Substitutions in a nanobody designed against a Xanthomonadales DUF4124 domain-containing protein

Target, a DUF4124 domain-containing protein from Xanthomonadales: MQTLFAIALALNVSLPGATYKCRDAQGNWTAQACISAAPLPESDYIRQQRLRQAVYKQRRDVRDRLSMYCFRQDTRGSLYDCVDQQMLAYDIINQLAKQLGPISPNSAKLAGCMAENLDARSQATDYRRTMECYFLR

Starting nanobody binder, numbered sequentially along the chain: QVQLVESGGGLVRTGGSLRLSCAASGSTDGLSFWKWYRQAPGLQREWIATIDSDEEPDYASSVEGRFTGSRENEETVYLYLNNLEPEDTAVYYCEVFIPRSFRLYWGQGTQVTVSS

Backbone model:
Amino acid sequence: MQTLFAIALALNVSLPGATYKCRDAQGNWTAQACISAAPLPESDYIRQQRLRQAVYKQRRDVRDRLSMYCFRQDTRGSLYDCVDQQMLAYDIINQLAKQLGPISPNSAKLAGCMAENLDARSQATDYRRTMECYFLR
Amino acid sequence: QVQLVESGGGLVRTGGSLRLSCAASGSTDGLSFWKWYRQAPGLQREWIATIDSDEEPDYASSVEGRFTGSRENEETVYLYLNNLEPEDTAVYYCEVFIPRSFRLYWGQGTQVTVSS
Repeated sequence: MQTLFAIALALNVSLPGATYKCRDAQGNWTAQACISAAPLPESDYIRQQRLRQAVYKQRRDVRDRLSMYCFRQDTRGSLYDCVDQQMLAYDIINQLAKQLGPISPNSAKLAGCMAENLDARSQATDYRRTMECYFLR
Repeated sequence: QVQLVESGGGLVRTGGSLRLSCAASGSTDGLSFWKWYRQAPGLQREWIATIDSDEEPDYASSVEGRFTGSRENEETVYLYLNNLEPEDTAVYYCEVFIPRSFRLYWGQGTQVTVSS
């Protein structure tokens, strides 16, 4: 009924020397060195949540850069259409990159096309031109 | 929320000059590019200039060499109109985009009238 000691032992990671206030599996105090329980390993749920947040943030950062890229060159009031088309192309390029894998002649071609179409000012990649580069050249 | 106020318009003779101003207030973080448009009665808006904080402005061919854009500070830009012609008669608007809010903003405009 004293599960709090097991929880406290698992969370007690800050003590130098690592030999104090430890309990064995039976709940008895021991003179053996405590295993330093560094922060508990992330659960798969928490790790997946962080991955989802990172993907969401990346996509928003891409949209923000593409928005400024599109705004800078817009002369006809077509900003939102430009952003929508770029974001569609971005999603297509991401799917393509997953299919190609990290190391192949085609992934090297894609990386080259992306570098060719990077706008230094906005740090935006023109994903429509990247698609043209990859698929039509 | 950004508010833009254009000013400096008026009546001027052919060959005259004006200086237009655009002042931004409110949540103005991230203003990097400013645009000027104009709209004559019955016509679509015409892009005139894009003012960049770090590079030379870009101009429409119809005004290049006659109009000059400049940035006074982070919240104010100018458009100098020189050698004005009657075809330059329009309401002039400035426009900005704020990525964080994903919104375009423009002001009420300032009237420029060029008489013969």

All structures and binding effects described here came from computation, not from measurement.

Mutant 1. The binder was changed by F33→L in CDR1, where the phenylalanine had rested against target M68, F71, R72 and R121. What followed for predicted binding was enhancement, and the mutant became the baseline. Leucine kept these contacts except R121, and binder D52 lost its salt bridge to that arginine. The contacts did not explain the gain, although a smaller hydrophobic side chain may have fitted the helix face more easily.

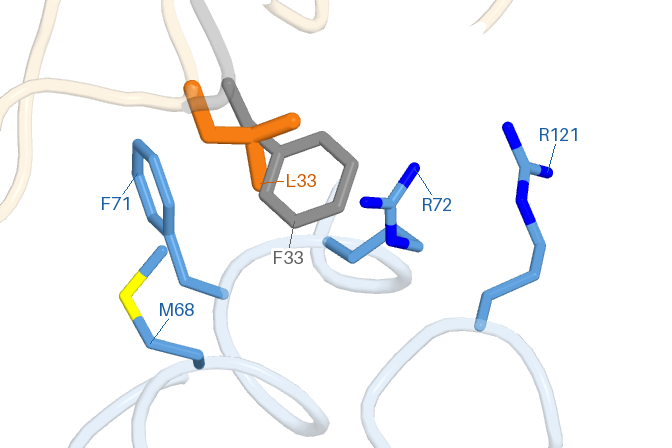
F33→L beside target M68, F71, R72 and R121, with the old side chain gray, the new one orange and target residues blue. Throughout, dashed lines are the polar contacts of just the one model drawn; a bond that most other predictions lack is treated as absent in the text.

Mutant 2. K35→Q in CDR1 was combined with F102→D in CDR3. K35 had hydrogen-bonded to the backbone of target F71 and D74 and lain against F71 and R72; F102 had contacted target R63, Y80 and V83, with a backbone hydrogen bond to Y80. Predicted binding strength was far lower than for the baseline, which was kept. No reliable pose emerged. Removing the lysine's charged amine or placing a carboxylate on a largely nonpolar patch could each have been responsible.

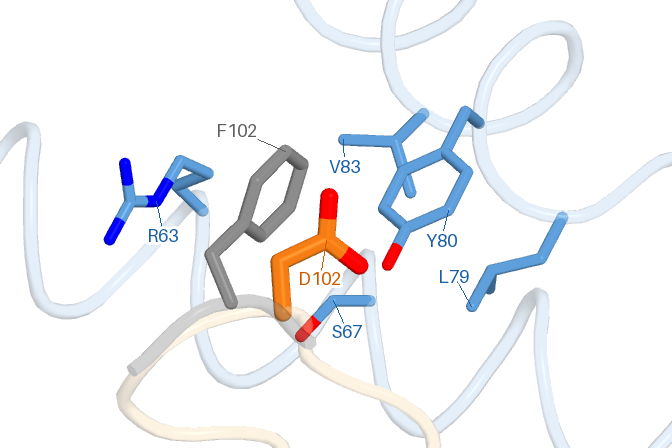
F102→D, superposed on the baseline pose, with target R63, S67, L79, Y80 and V83.

Mutant 3. F102→L was tested alone, replacing the ring that lay against target R63, Y80 and V83. With this substitution, the predicted affinity fell, and the baseline stood. Leucine retained the R63 contact and the backbone bond to Y80 but no longer packed against Y80 or V83. Binder R100 gained a backbone bond to target R63, while binder P99 left target D64 and binder L104 lost its backbone bond to Y80. In this background, the smaller residue seemed to seat CDR3 less well.

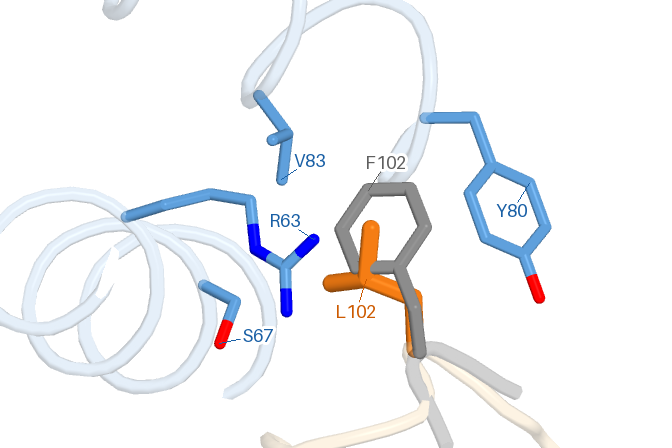
F102→L with target R63, S67, Y80 and V83.

Mutant 4. K35→L was paired with F97→S in CDR3. The lysine had bonded to the target backbone at F71 and D74, and the phenylalanine had covered target S67, M68, F71 and L79. The pair was predicted to be strongly unfavorable and was dropped. The complex could not be modelled with confidence. Leucine cannot donate side-chain hydrogen bonds and serine offers little hydrophobic surface, so either change might have undermined the site around F71.

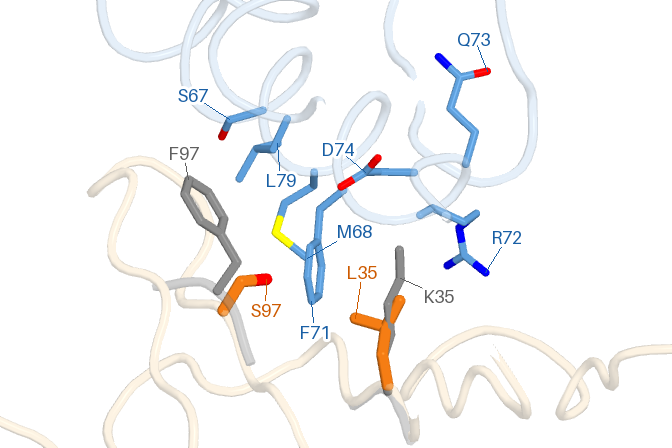
K35→L and F97→S, superposed on the baseline pose, with target S67, M68, F71, R72, Q73, D74 and L79.

Mutant 5. L33→Y and P99→R replaced a CDR1 leucine touching target M68, F71 and R72 and a CDR3 proline touching target D64 and M68. Together they worsened modelled binding and were not retained. R99 formed a salt bridge with D64, and binder K35 formed one with target D74. However, Y33 and K35 lost contact with R72, binder E95 left F71, and binder Y37 lost its hydrogen bond to the D74 backbone. The larger side chains may have disturbed packing more than the new ion pairs could repay.

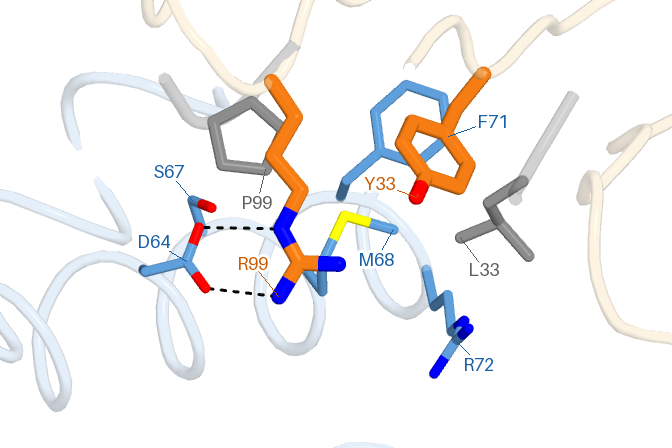
P99→R and L33→Y with target D64, S67, M68, F71 and R72.

Mutant 6. S32→G in CDR1 accompanied L104→R in CDR3. The serine had only grazed target M68, whereas the leucine had packed against target F71, L79 and Y80 and made a backbone bond to Y80. The prediction was a large reduction in binding, so the baseline remained. G32 made no stable contact. R104 paired with target D74 and still touched L79 and Y80, but lost F71 and the backbone bond; binder L33, K35 and Y37 also lost contacts. A charge in this hydrophobic cluster was a plausible cause, though added flexibility from glycine could not be excluded.

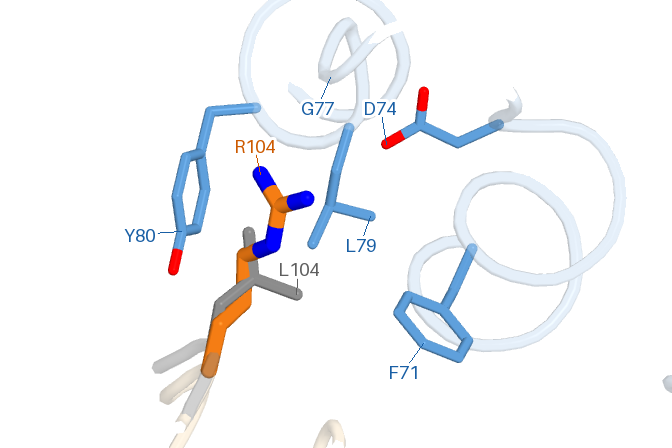
L104→R with target F71, D74, G77, L79 and Y80.

Mutant 7. The binder was changed by D58→E, lengthening a CDR2 residue that formed a salt bridge with target R121. There was no net effect on predicted binding, and the aspartate was kept. Glutamate made the same bridge, presumably because the flexible arginine could accommodate either length of acid.

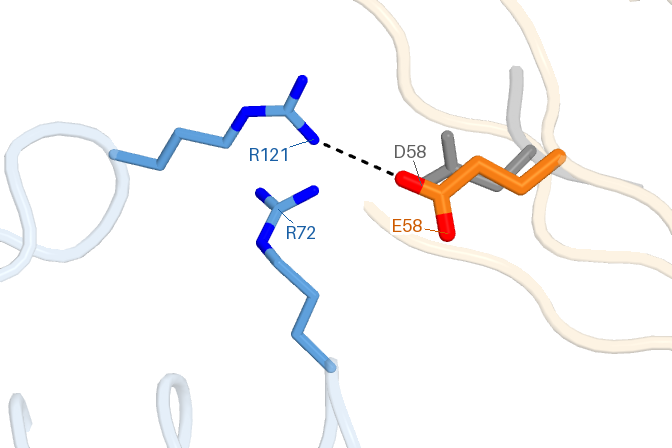
D58→E with target R72 and R121.

Mutant 8. E56→D shortened a CDR2 residue that had only marginal contact with target R121. Computed binding strength seemed level with that of the baseline, which was unchanged. Aspartate was equally peripheral, and an exchange that preserved charge at the rim probably had little to alter.

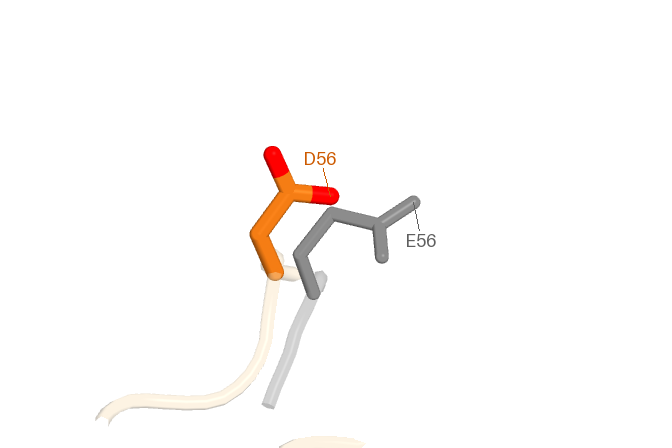
E56→D, with no target residue near enough to be drawn.

Mutant 9. K35→M and F97→M replaced the lysine bonded to the backbone of target F71 and D74 and the ring lying on target S67, M68, F71 and L79. With these substitutions, the predicted affinity fell sharply, and neither was adopted. No dependable pose was obtained. Methionine approximates the length of lysine but lacks its amine. Every mutant lacking K35 had fared very poorly, suggesting that its hydrogen bonds mattered, but each also carried another substitution.

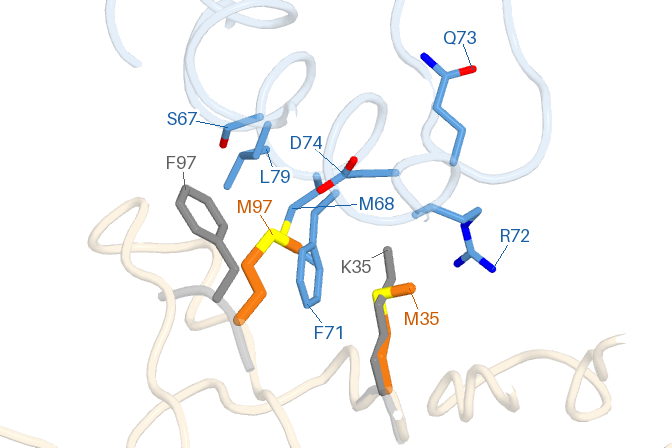
F97→M and K35→M, superposed on the baseline pose, with target S67, M68, F71, R72, Q73, D74 and L79.

Mutant 10. T50→L in CDR2 was combined with P99→V in CDR3. The threonine had scarcely reached target R72, and the proline had sat against target D64 and M68. The combination was predicted to be favorable, and both substitutions entered the baseline. L50 packed against target F71 and R72, while V99 preserved the proline's contacts. Binder L31 reached M68 and binder D52 regained its bridge to target R121, although binder K35, Y37 and F97 lost their respective contacts with R72, D74 and M68. Added hydrophobic cover over F71 may have helped, but neither substitution was tested alone.

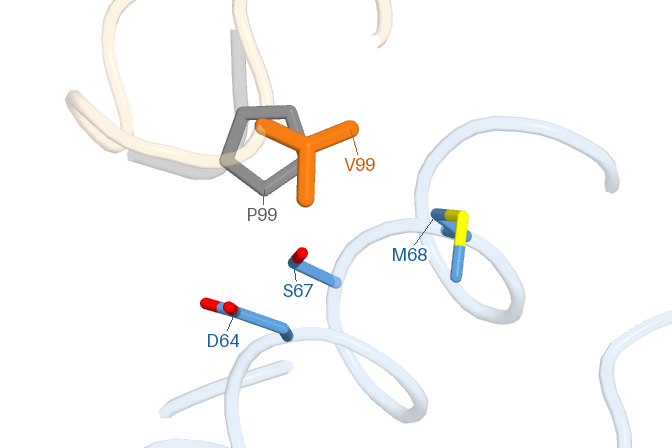
P99→V with target D64, S67 and M68.

Mutant 11. E95→R and F102→R both lay in CDR3, where the glutamate had touched target F71 and the phenylalanine target R63, S67, Y80 and V83. The pair weakened modelled binding and was set aside. R95 only brushed target F71 and D74. R102 kept the backbone bond to Y80 but packed only against R63, bringing like charges together. Binder E56 gained a backbone bond to target R121, while binder W47, L50 and L104 lost contacts with target T75, F71 and Y80, respectively. Repulsion and looser packing probably both contributed.

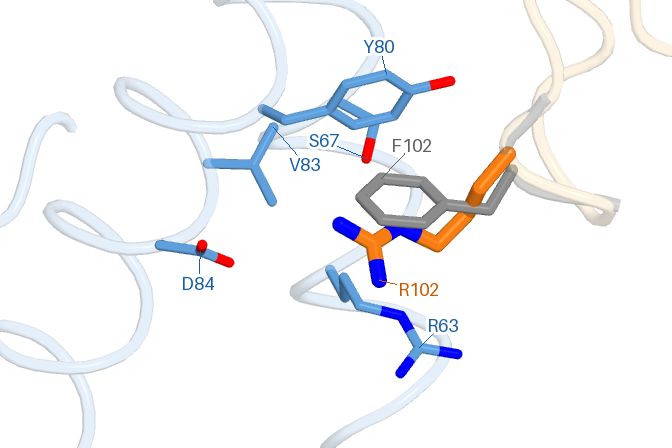
F102→R with target R63, S67, Y80, V83 and D84.

Mutant 12. F97→H and R100→Y altered a ring resting on target S67, F71 and L79 and a CDR3 arginine lying near the like charge of target R60. The predicted result was a large loss of binding, and the baseline was retained. The mutant could not be placed reliably on the target. Histidine may have been too polar for the F71 and L79 surface, or the arginine may have been useful despite its neighbor.

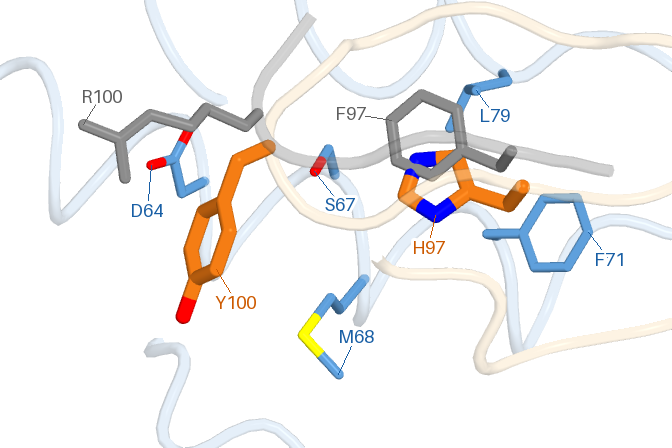
F97→H and R100→Y with target D64, S67, M68, F71 and L79.

Mutant 13. The binder was changed by L31→K in CDR1 and F102→L. L31 had touched target M68, and F102 target R63, S67, Y80 and V83. Predicted binding was enhanced, and both substitutions were carried forward. K31 still lay against M68, and L102 kept R63 and the backbone bond to Y80. Binder R100 now packed against target R60 and formed a salt bridge with target D64. At target R121, binder E56 gained a backbone bond while binder D52 and E55 lost their interactions. Because F102→L alone had been unfavorable in mutant 3, the gain probably depended on K31 or on the intervening changes at positions 50 and 99.

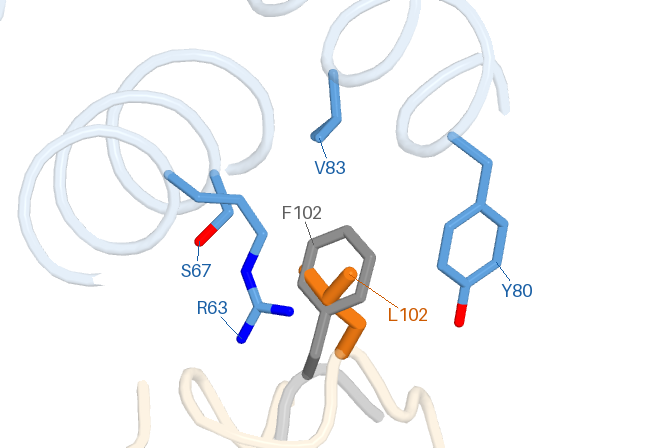
F102→L with target R63, S67, Y80 and V83.

Mutant 14. R100→L removed an arginine that packed against target R60 and D64, formed a salt bridge with D64 and made a backbone bond to target R63. Predicted binding strength was lower than for the baseline, so the arginine stayed. Leucine made only glancing contact with these residues. The arginine's reach and its pairing with D64 apparently outweighed any repulsion from R60 and R63.

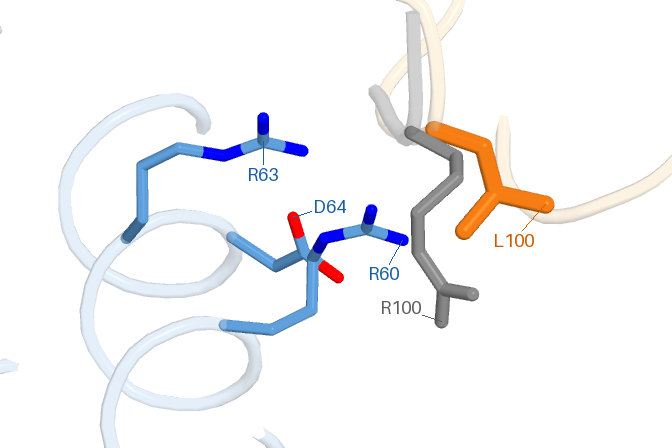
R100→L with target R60, R63 and D64.

Mutant 15. E55→V and D58→E both lay in CDR2. E55 had just skimmed target R72 and R121, while D58 formed salt bridges with both. With these substitutions, the computed affinity stayed about where it was, and neither was adopted. E58 preserved the bridges, and both new residues packed against R121. The charge at position 55 seemed dispensable while an acid at 58 engaged the arginines.

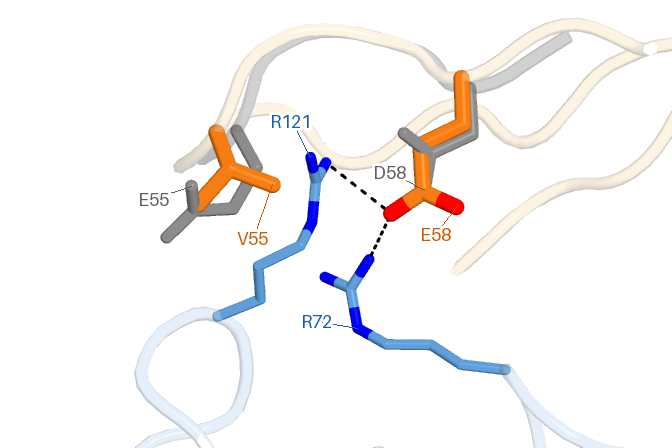
D58→E and E55→V with target R72 and R121.

Mutant 16. D58→E was paired with F97→L, changing the acid bridged to target R72 and R121 and the ring on target S67, F71 and L79. The pair was predicted to be roughly neutral, and the baseline stood. E58 kept its bridges, and L97 held S67 and F71 but not L79. Binder L102 gained contact with target Y80 and V83, while binder E56 lost its backbone bond to R121. Leucine apparently supplied enough hydrophobic bulk at 97, perhaps helped by the shift at 102.

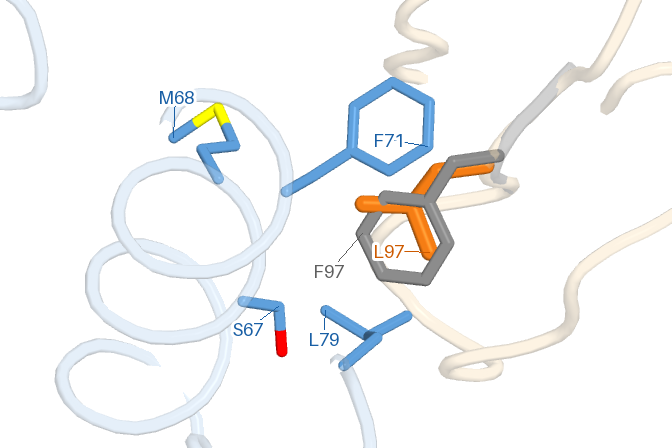
F97→L with target S67, M68, F71 and L79.

Mutant 17. V99→L and L102→F enlarged CDR3 residues that had touched target D64 and M68, and target R63, respectively. Together they greatly worsened modelled binding and were discarded. L99 lost M68, and F102 exchanged R63 for packing on target Y80 and V83, keeping its backbone bond. Binder R100 moved away from target R60, and binder D58 lost its bridge to target R72. Since F102 had been compatible with V99 in mutant 10, crowding from L99 was a plausible but unisolated cause.

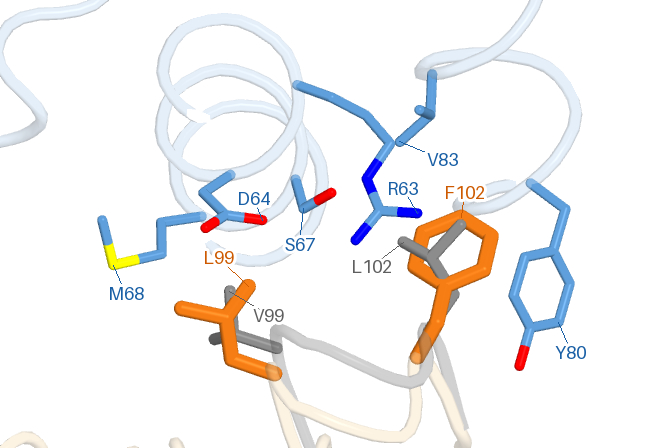
L102→F and V99→L with target R63, D64, S67, M68, Y80 and V83.

The best design overall was mutant 13, carrying L31→K, F33→L, T50→L, P99→V and F102→L. It was predicted to bind far better than the starting binder, with a confidently modelled interface.

Final binder: QVQLVESGGGLVRTGGSLRLSCAASGSTDGKSLWKWYRQAPGLQREWIALIDSDEEPDYASSVEGRFTGSRENEETVYLYLNNLEPEDTAVYYCEVFIVRSLRLYWGQGTQVTVSS

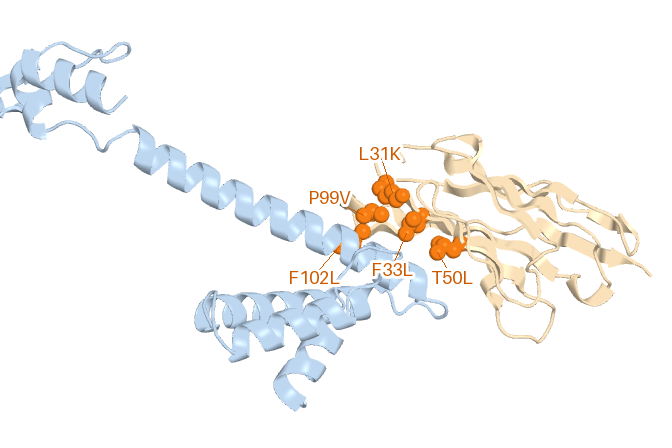
The whole final complex, with the target pale blue, the binder pale orange and side chains that differ from the start shown as orange spheres.

The predictions favored hydrophobic cover over target M68, F71, L79 and Y80, supplied by leucines at binder positions 33, 50 and 104, phenylalanine or leucine at 97, and a compact valine at 99. Binder K31, W47 and E95 added contacts with target M68, T75 and F71, respectively. Position 102 suited a hydrophobic residue with its backbone bonded to Y80, the choice between leucine and phenylalanine apparently depending on the surrounding sequence.

Around this core, the predictions favored lysine at binder 35 to bond with the backbone of target F71 and D74, arginine at 100 to pair with target D64, and either acid at 58 to meet target R72 and R121, with binder D52 also bridging R72. Binder positions 55 and 56 tolerated the changes tried. Features to avoid, judged mostly from paired substitutions, were loss of K35 or R100, polar residues or methionine at 97, charges at 102 or 104, arginine at 95, and bulkier side chains at 33 or 99. A new salt bridge did not improve predicted binding when it came with lost packing at the core.